Side-chain replacements in an antibody Fv modelled against 3-deoxy-7-phosphoheptulonate synthase

The target was 3-deoxy-7-phosphoheptulonate synthase from Gammaproteobacteria, possibly a single domain of the enzyme.

Target sequence: MNTSGNSDCHIILRGGKEPNYSAKHVAEVKVGLAKAGLPAQIMIDFSHANSSKQFKRQMDVGSDVCQQIAGGEQAIMGVMIESHLVEGSQSLESGEPLTYGKSVTDACIGWEDTDTILRQLANAVKARRG

Starting heavy and light variable domains, each numbered sequentially: VH: DVQLQESGPSLVKPSQTLSLTCSVTGDSVTSDYWSWIRKFPGNRLEYMGYVLTDGTTYYNPSLKSRISITRDTSKNQYYLDLNSVTTEDTATYYCANYSGTYWGQGTLVTVSA VL: DIVLTQSPATLSVTPGNSVSLSCRASQSVLTFLHWYQQKSHESPRLLIKYAKFRLSGIPSRFSGSGSGTDFTLSINSVETEDFGMYFCQQSGTRNPTFGGGTKLEIK

The two are predicted to dock like this:
């Protein structure tokens, strides 16, 4: 397949039936992109199916992905995380006082975990560049 | 299950090239990052280098002029070549994946006249 | 190079007691620090990844802590099967390095 004129396409790995953030999954996508004549540009979503919808598992996913980046993987161009000031989620319908900075929709990681993963990512990118 | 097995000579003469093979079963050699690590007498471990899924390699700077890590995808193997060995290169050599979850059994290589 | 300094070099302990093994990095590796066990005539066995995450099948008496430059492996109630070498390893750069090891031996 030959696609011209759009060199900035990204593939987003959000998980499927199983998590798909591993080096093996990244390698499979790179092969497919090369066959399609597309640049190896991959975004990895740490949440959703990759975390099995358990918001704390974003830290595990993030550590593994940052390790790929620090180890030299050039195809991972970005990540997506779900975060809020306070971890977890809360119900608007419970009648209890809302906690400031806590998600009222999807459960999220909190500020301290977000800071941790972003620092890991920044250093992984520096290590990748050498 | 992923399994790794080192093979190659157990004795190499000084100034020669040490060449080892890691045979990978249970996964493709292109599906992970693969490393060579050695353990010297006296229980010191040294990370020698590794190869990414696309064949890109990174080497320990202390070895960079002497080391080569390559793969053969048709045989599902990856290799270590260490040039110009001395007795200081006597060690047990391990293949392992980069994350360290899978290791070969190790092979002792003695460099001696 | 990031130098990892492990202390003590040898740690003698009576089974049932708890121990802590230290690994100090010459510069921050954040949480890219891993712990291995190696018994005589065996390959290294990964115990803890990313400073604190115990691998599946590793007994809960093993735990890891720390970030940046100072890391600790704790073994609560040491068992006879735990004796051997322990190594820390960093992967925060494209030149991974090992610490010098701590030998855990029976007192």

All structures were computer models, and their effects on binding were predicted rather than measured.

1. The first step put serine in place of heavy Leu52 and threonine in place of light Leu30. These leucines had rested against target Gly72 and Asn123, respectively. The likely effect of the pair was that binding became neither stronger nor weaker, and the starting design remained the parent. Ser52 found no lasting partner, while Thr30 still reached Asn123. Neither leucine seemed essential, although small shifts in packing elsewhere may have offset a loss.

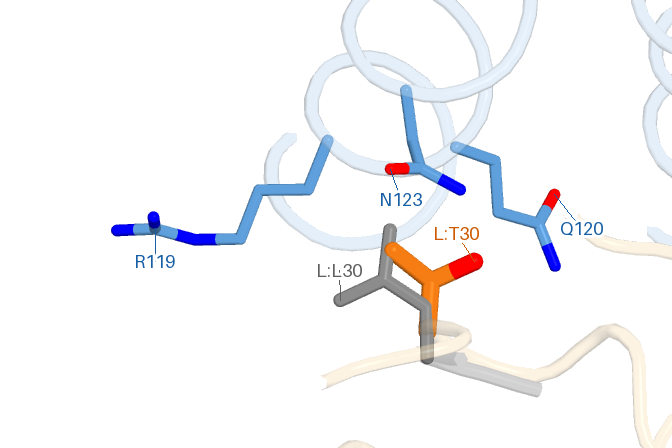
Threonine in place of light Leu30 near target Arg119, Gln120 and Asn123, with the old side chain gray, the new one orange and the target residues blue. Dashes in these pictures mark polar contacts in a single prediction; the description keeps to bonds found in a majority of the models.

2. Glycine was introduced in place of both heavy Ser31 and light Ser91. The heavy serine had lain against target Lys24, sharing a backbone hydrogen bond with it, and the light serine had hydrogen-bonded to target Gln67. Engineered into the parent, the replacements preserved predicted binding and were not kept. Both glycines only grazed the target, but light His34 gained a hydrogen bond to Gln67, and light Leu30 and Phe32 reached target Gln120. These neighbors may have compensated for the serines.

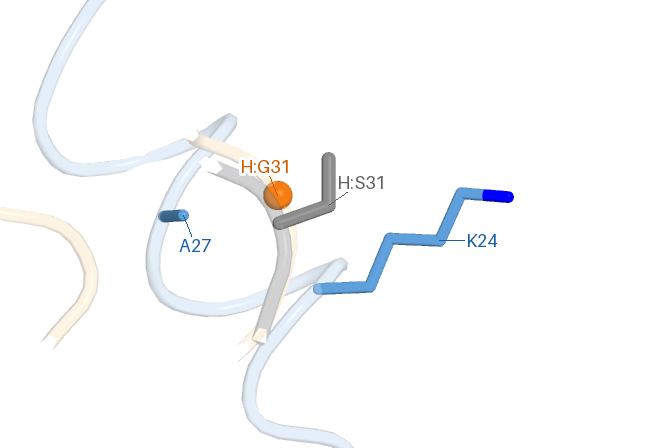
Glycine in place of heavy Ser31, with target Lys24 and Ala27.

3. The next variant carried leucine in place of heavy Ser31 and phenylalanine in place of light Leu30, whose partners had been target Lys24 and Asn123, respectively. According to the structural model, the pair increased binding, and this variant became the parent. Heavy Leu31 gave up the backbone hydrogen bond but spread across target Lys24, Ala27 and Glu28, while light Phe30 covered target Arg119, Gln120 and Asn123. Long polar side chains have nonpolar stems, and burying these helical surfaces probably helped. This step alone could not divide the credit.

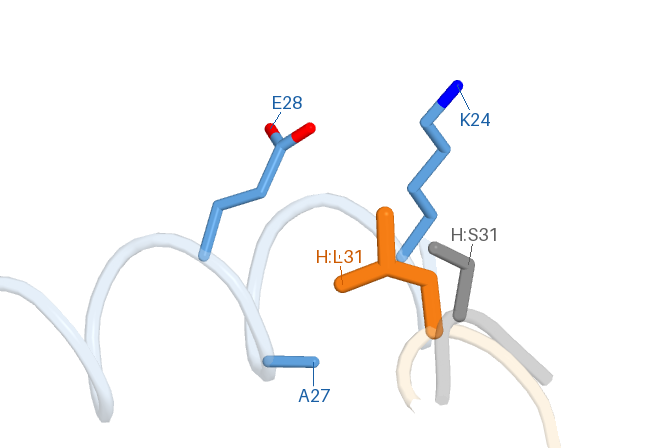
Leucine in place of heavy Ser31, with target Lys24, Ala27 and Glu28.

4. Leucine was tried in place of light Phe32, which in the parent touched target Cys66, Gln67 and Ala124. The replacement improved predicted binding and was carried forward. Leu32 settled against target Ser63 and Gln67. Beside it, light Thr31 gained a hydrogen bond to Ser63 and packing against target Gln120, and light His34 bonded to Gln67. Heavy Tyr98 and the backbone of light Ser91 lost their hydrogen bonds to that glutamine. The smaller side chain plausibly let the first light-chain loop, CDR-L1, sit more comfortably against the target helices.

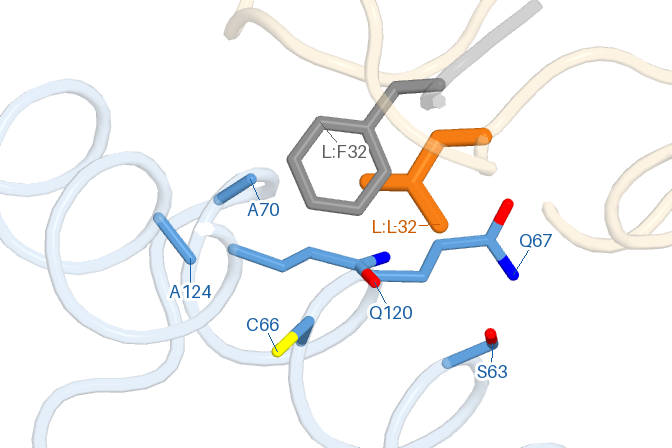
Leucine in place of light Phe32, with target Ser63, Cys66, Gln67, Ala70, Gln120 and Ala124.

5. This step combined asparagine in place of heavy Leu31 with phenylalanine in place of light Leu32. The heavy leucine had covered target Lys24, Ala27 and Glu28, and the light one target Ser63 and Gln67. For this variant, the modelled association was disfavored relative to the parent, which was retained. Asn31 touched only Lys24, and Phe32 lay against target Cys66, Ala70, Gln120 and Ala124. The salt bridge from heavy Asp27 to Lys24 disappeared, as did the hydrogen bonds from heavy Tyr33 to target Glu73 and from light Thr31 to Ser63. Restoring phenylalanine reversed step 4 and could have explained the decline by itself, so the asparagine's share was uncertain.

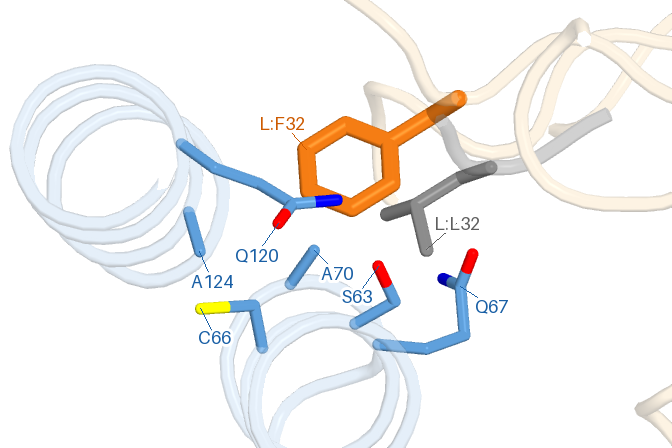
Phenylalanine in place of light Leu32, with target Ser63, Cys66, Gln67, Ala70, Gln120 and Ala124.

6. Threonine was placed in the position of light Phe30, whose ring had spanned target Arg119, Gln120 and Asn123. The likely effect was little change in binding, and the parent stood. Thr30 kept Gln120 and Asn123 but fell short of Arg119, and light Thr31 ceased to pack against Gln120. The ring therefore seemed dispensable, which pointed indirectly to heavy Leu31 as the main source of the gain in step 3.

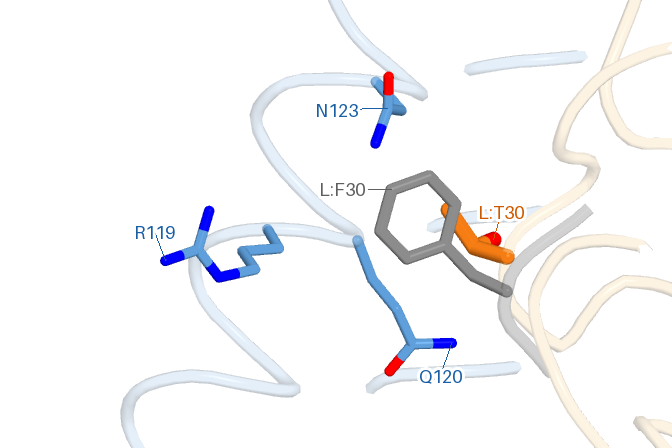
Threonine in place of light Phe30, with target Arg119, Gln120 and Asn123.

7. Lysine was introduced in place of light Arg94, which had hydrogen-bonded to the backbone of target Arg128. Built into the parent, it maintained predicted binding and was not adopted. Lys94 bonded to the backbones of target Arg128 and Gly130 and lay against target Gly71. Backbone carbonyls at the end of a helix suit a positively charged donor, and either long basic side chain apparently served.

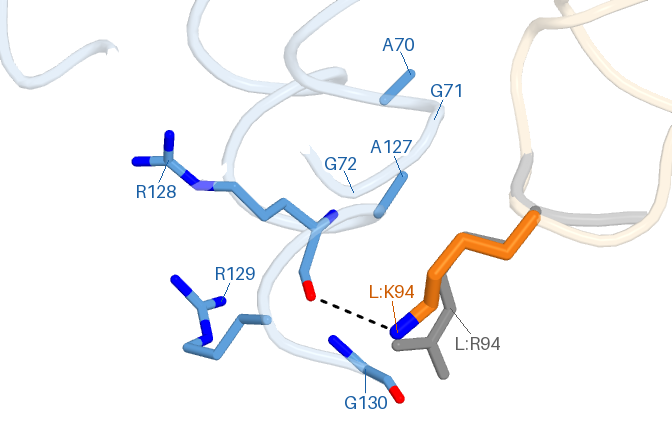
Lysine in place of light Arg94, with target Ala70 to Gly72 and Ala127 to Gly130.

8. Aspartate was tested in place of heavy Tyr33, which had packed against target Ala23 and hydrogen-bonded to target Glu73. According to the model, binding decreased greatly, and the replacement was discarded. The variant could not be positioned reliably on the target, so its contacts were unknown. A reasonable inference was that aspartate removed both the ring and the hydrogen-bond donor while bringing a negative charge near Glu73.

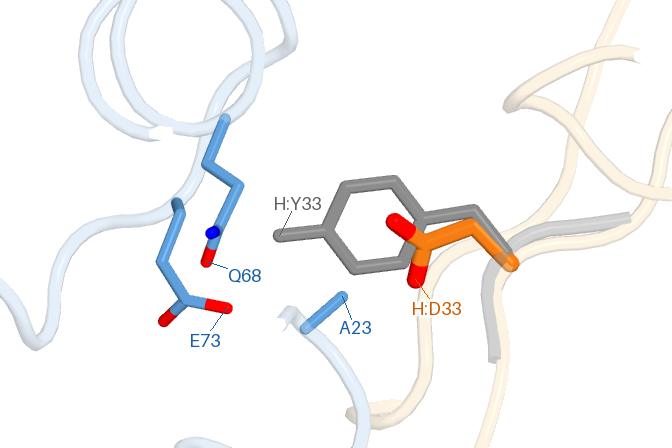
Aspartate in place of heavy Tyr33, overlaid on the parent's pose, with target Ala23, Gln68 and Glu73.

9. The next replacement was leucine in place of light His34, a hydrogen-bond partner of target Gln67. It did not appreciably move predicted binding, and histidine stayed. Leu34 could form no equivalent bond and hardly reached the glutamine. In the parent, light Tyr50 and Ser91 also bonded to Gln67, which may have made the histidine redundant. Its bond was thus unlikely to explain the gain in step 4.

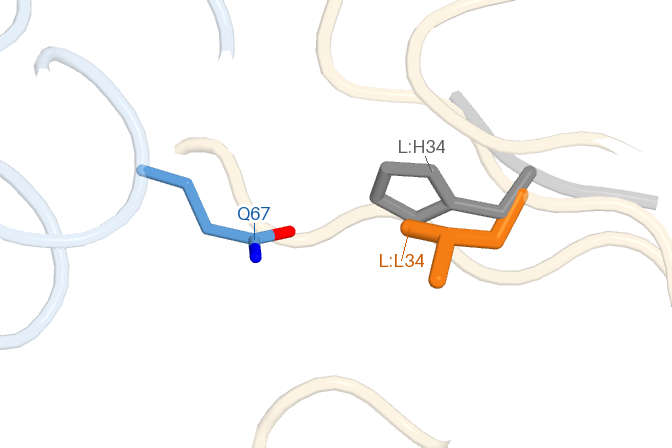
Leucine in place of light His34, with target Gln67.

10. Methionine was tried in place of heavy Leu31, which lay across target Lys24, Ala27 and Glu28. The computed association was on par with that of the parent, which was kept. Met31 held Ala27 and Glu28 but not Lys24, and light Thr31 lost its packing on target Gln120. A flexible nonpolar chain seemed to cover this patch about as usefully as a branched one.

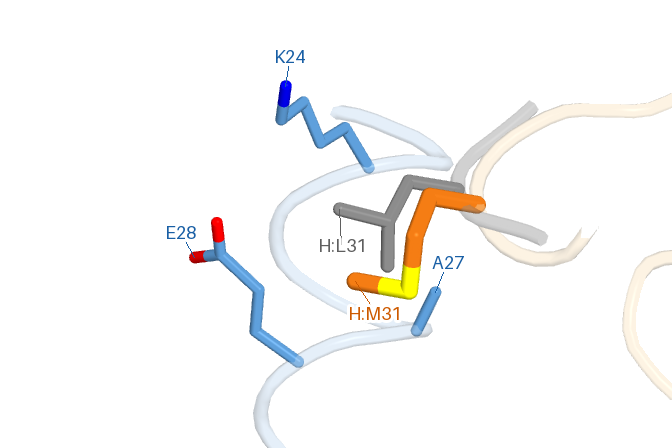
Methionine in place of heavy Leu31, with target Lys24, Ala27 and Glu28.

11. Phenylalanine was then put in place of heavy Leu31, over the same patch of target Lys24, Ala27 and Glu28. The expected effect was binding of about the same strength, so leucine remained. The ring retained all of these partners. The site appeared to accept sizable nonpolar groups of different shapes without rewarding extra bulk.

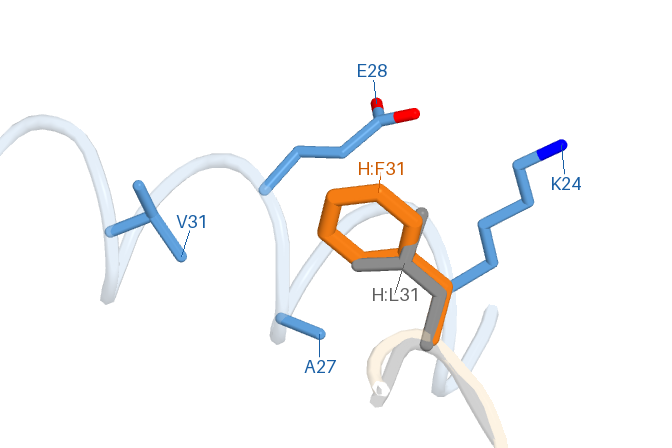
Phenylalanine in place of heavy Leu31, with target Lys24, Ala27, Glu28 and Val31.

12. Proline was introduced in place of light Leu32, which had rested on target Ser63 and Gln67. Engineered into the parent, it loosened predicted binding and was set aside. Pro32 made no persistent contact, light Thr31 lost its bond to Ser63, and heavy Leu31 slipped off target Ala27 and Glu28. A new bond from light Tyr50 to the Ser63 backbone did not make up the difference. Proline's short reach and constrained backbone probably altered the loop and shifted the whole Fv.

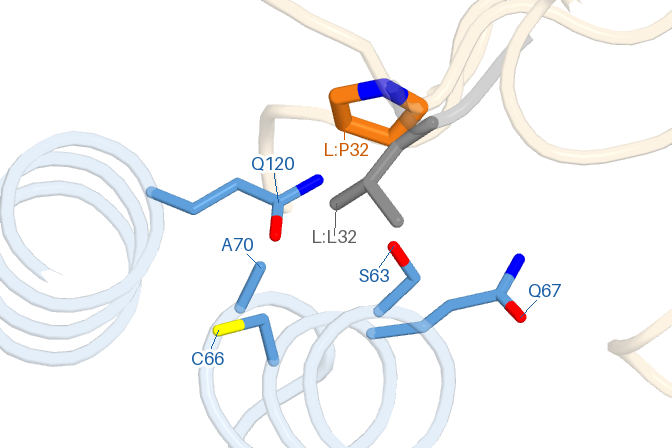
Proline in place of light Leu32, with target Ser63, Cys66, Gln67, Ala70 and Gln120.

13. Leucine was tested in place of heavy Tyr50, which had packed against target Gly71 and hydrogen-bonded to its backbone. The model indicated a large decrease in binding, and the parent was retained. Leu50 scarcely met Gly71, although heavy Tyr98 now touched it. Glycine leaves its backbone accessible to a flat ring and a hydroxyl, and the shorter leucine offered neither, which probably accounted for the loss.

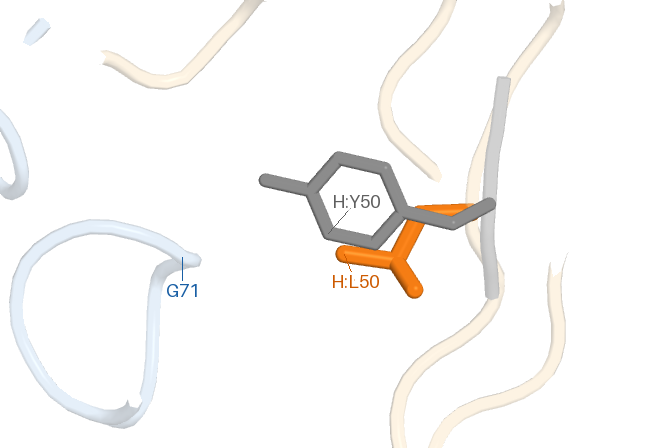
Leucine in place of heavy Tyr50, with target Gly71.

14. Glutamine was put in place of heavy Leu52, which had lain against target Gly72. The replacement left predicted binding essentially unchanged and was not carried forward. Gln52 hydrogen-bonded to target Glu73, while heavy Tyr33 lost its packing on target Ala23. Together with the serine of step 1, this suggested a tolerant position where an added hydrogen bond brought no net advantage.

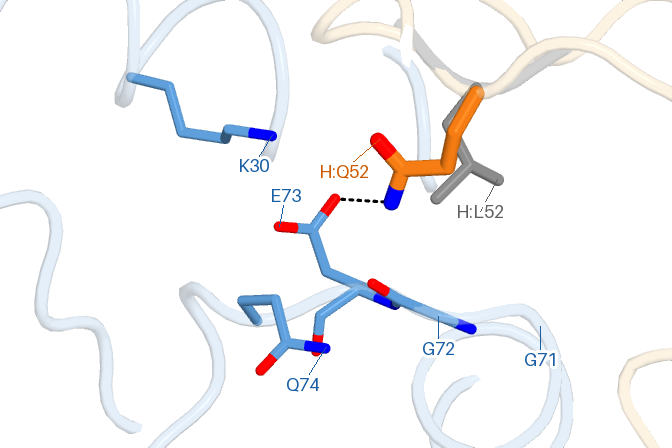
Glutamine in place of heavy Leu52, with target Lys30 and Gly71 to Gln74.

The best design was that of step 4, carrying heavy Leu31, light Phe30 and light Leu32. Its predicted binding was far better than that of the starting design, although confidence in the modelled interface was only moderate.

Final sequences: VH: DVQLQESGPSLVKPSQTLSLTCSVTGDSVTLDYWSWIRKFPGNRLEYMGYVLTDGTTYYNPSLKSRISITRDTSKNQYYLDLNSVTTEDTATYYCANYSGTYWGQGTLVTVSA VL: DIVLTQSPATLSVTPGNSVSLSCRASQSVFTLLHWYQQKSHESPRLLIKYAKFRLSGIPSRFSGSGSGTDFTLSINSVETEDFGMYFCQQSGTRNPTFGGGTKLEIK

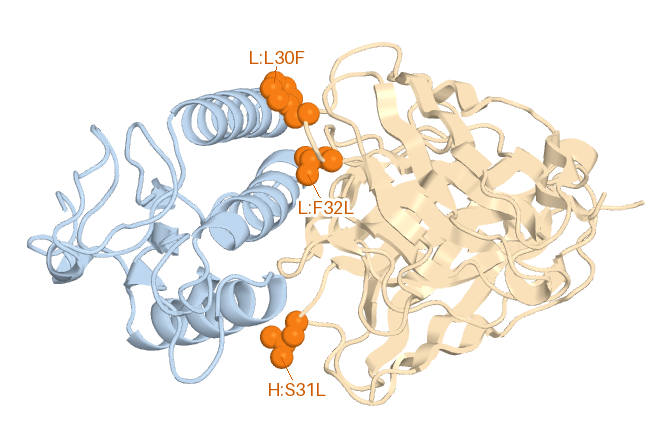
The final complex, with the target pale blue, the binder pale orange and the side chains that differ from the start as orange spheres.

Against this target, the predictions favored tyrosines at heavy 33 and heavy 50, whose rings and hydroxyls met target Ala23 and the Gly71 to Glu73 loop. They favored leucine at light 32, against target Ser63 and Gln67, where it was accompanied by a hydrogen bond from light Thr31 to Ser63. Less directly, they supported a sizable nonpolar residue at heavy 31 over the helix bearing target Lys24, Ala27 and Glu28, with leucine, methionine and phenylalanine serving alike. Target Gln67 was surrounded by partners, among which light His34 could be spared. Light 30 and heavy 52 accepted polar or nonpolar residues, and light 94 accepted either arginine or lysine. The models argued most strongly against aspartate at heavy 33 and leucine at heavy 50, and also against a bulky phenylalanine or a rigid proline at light 32.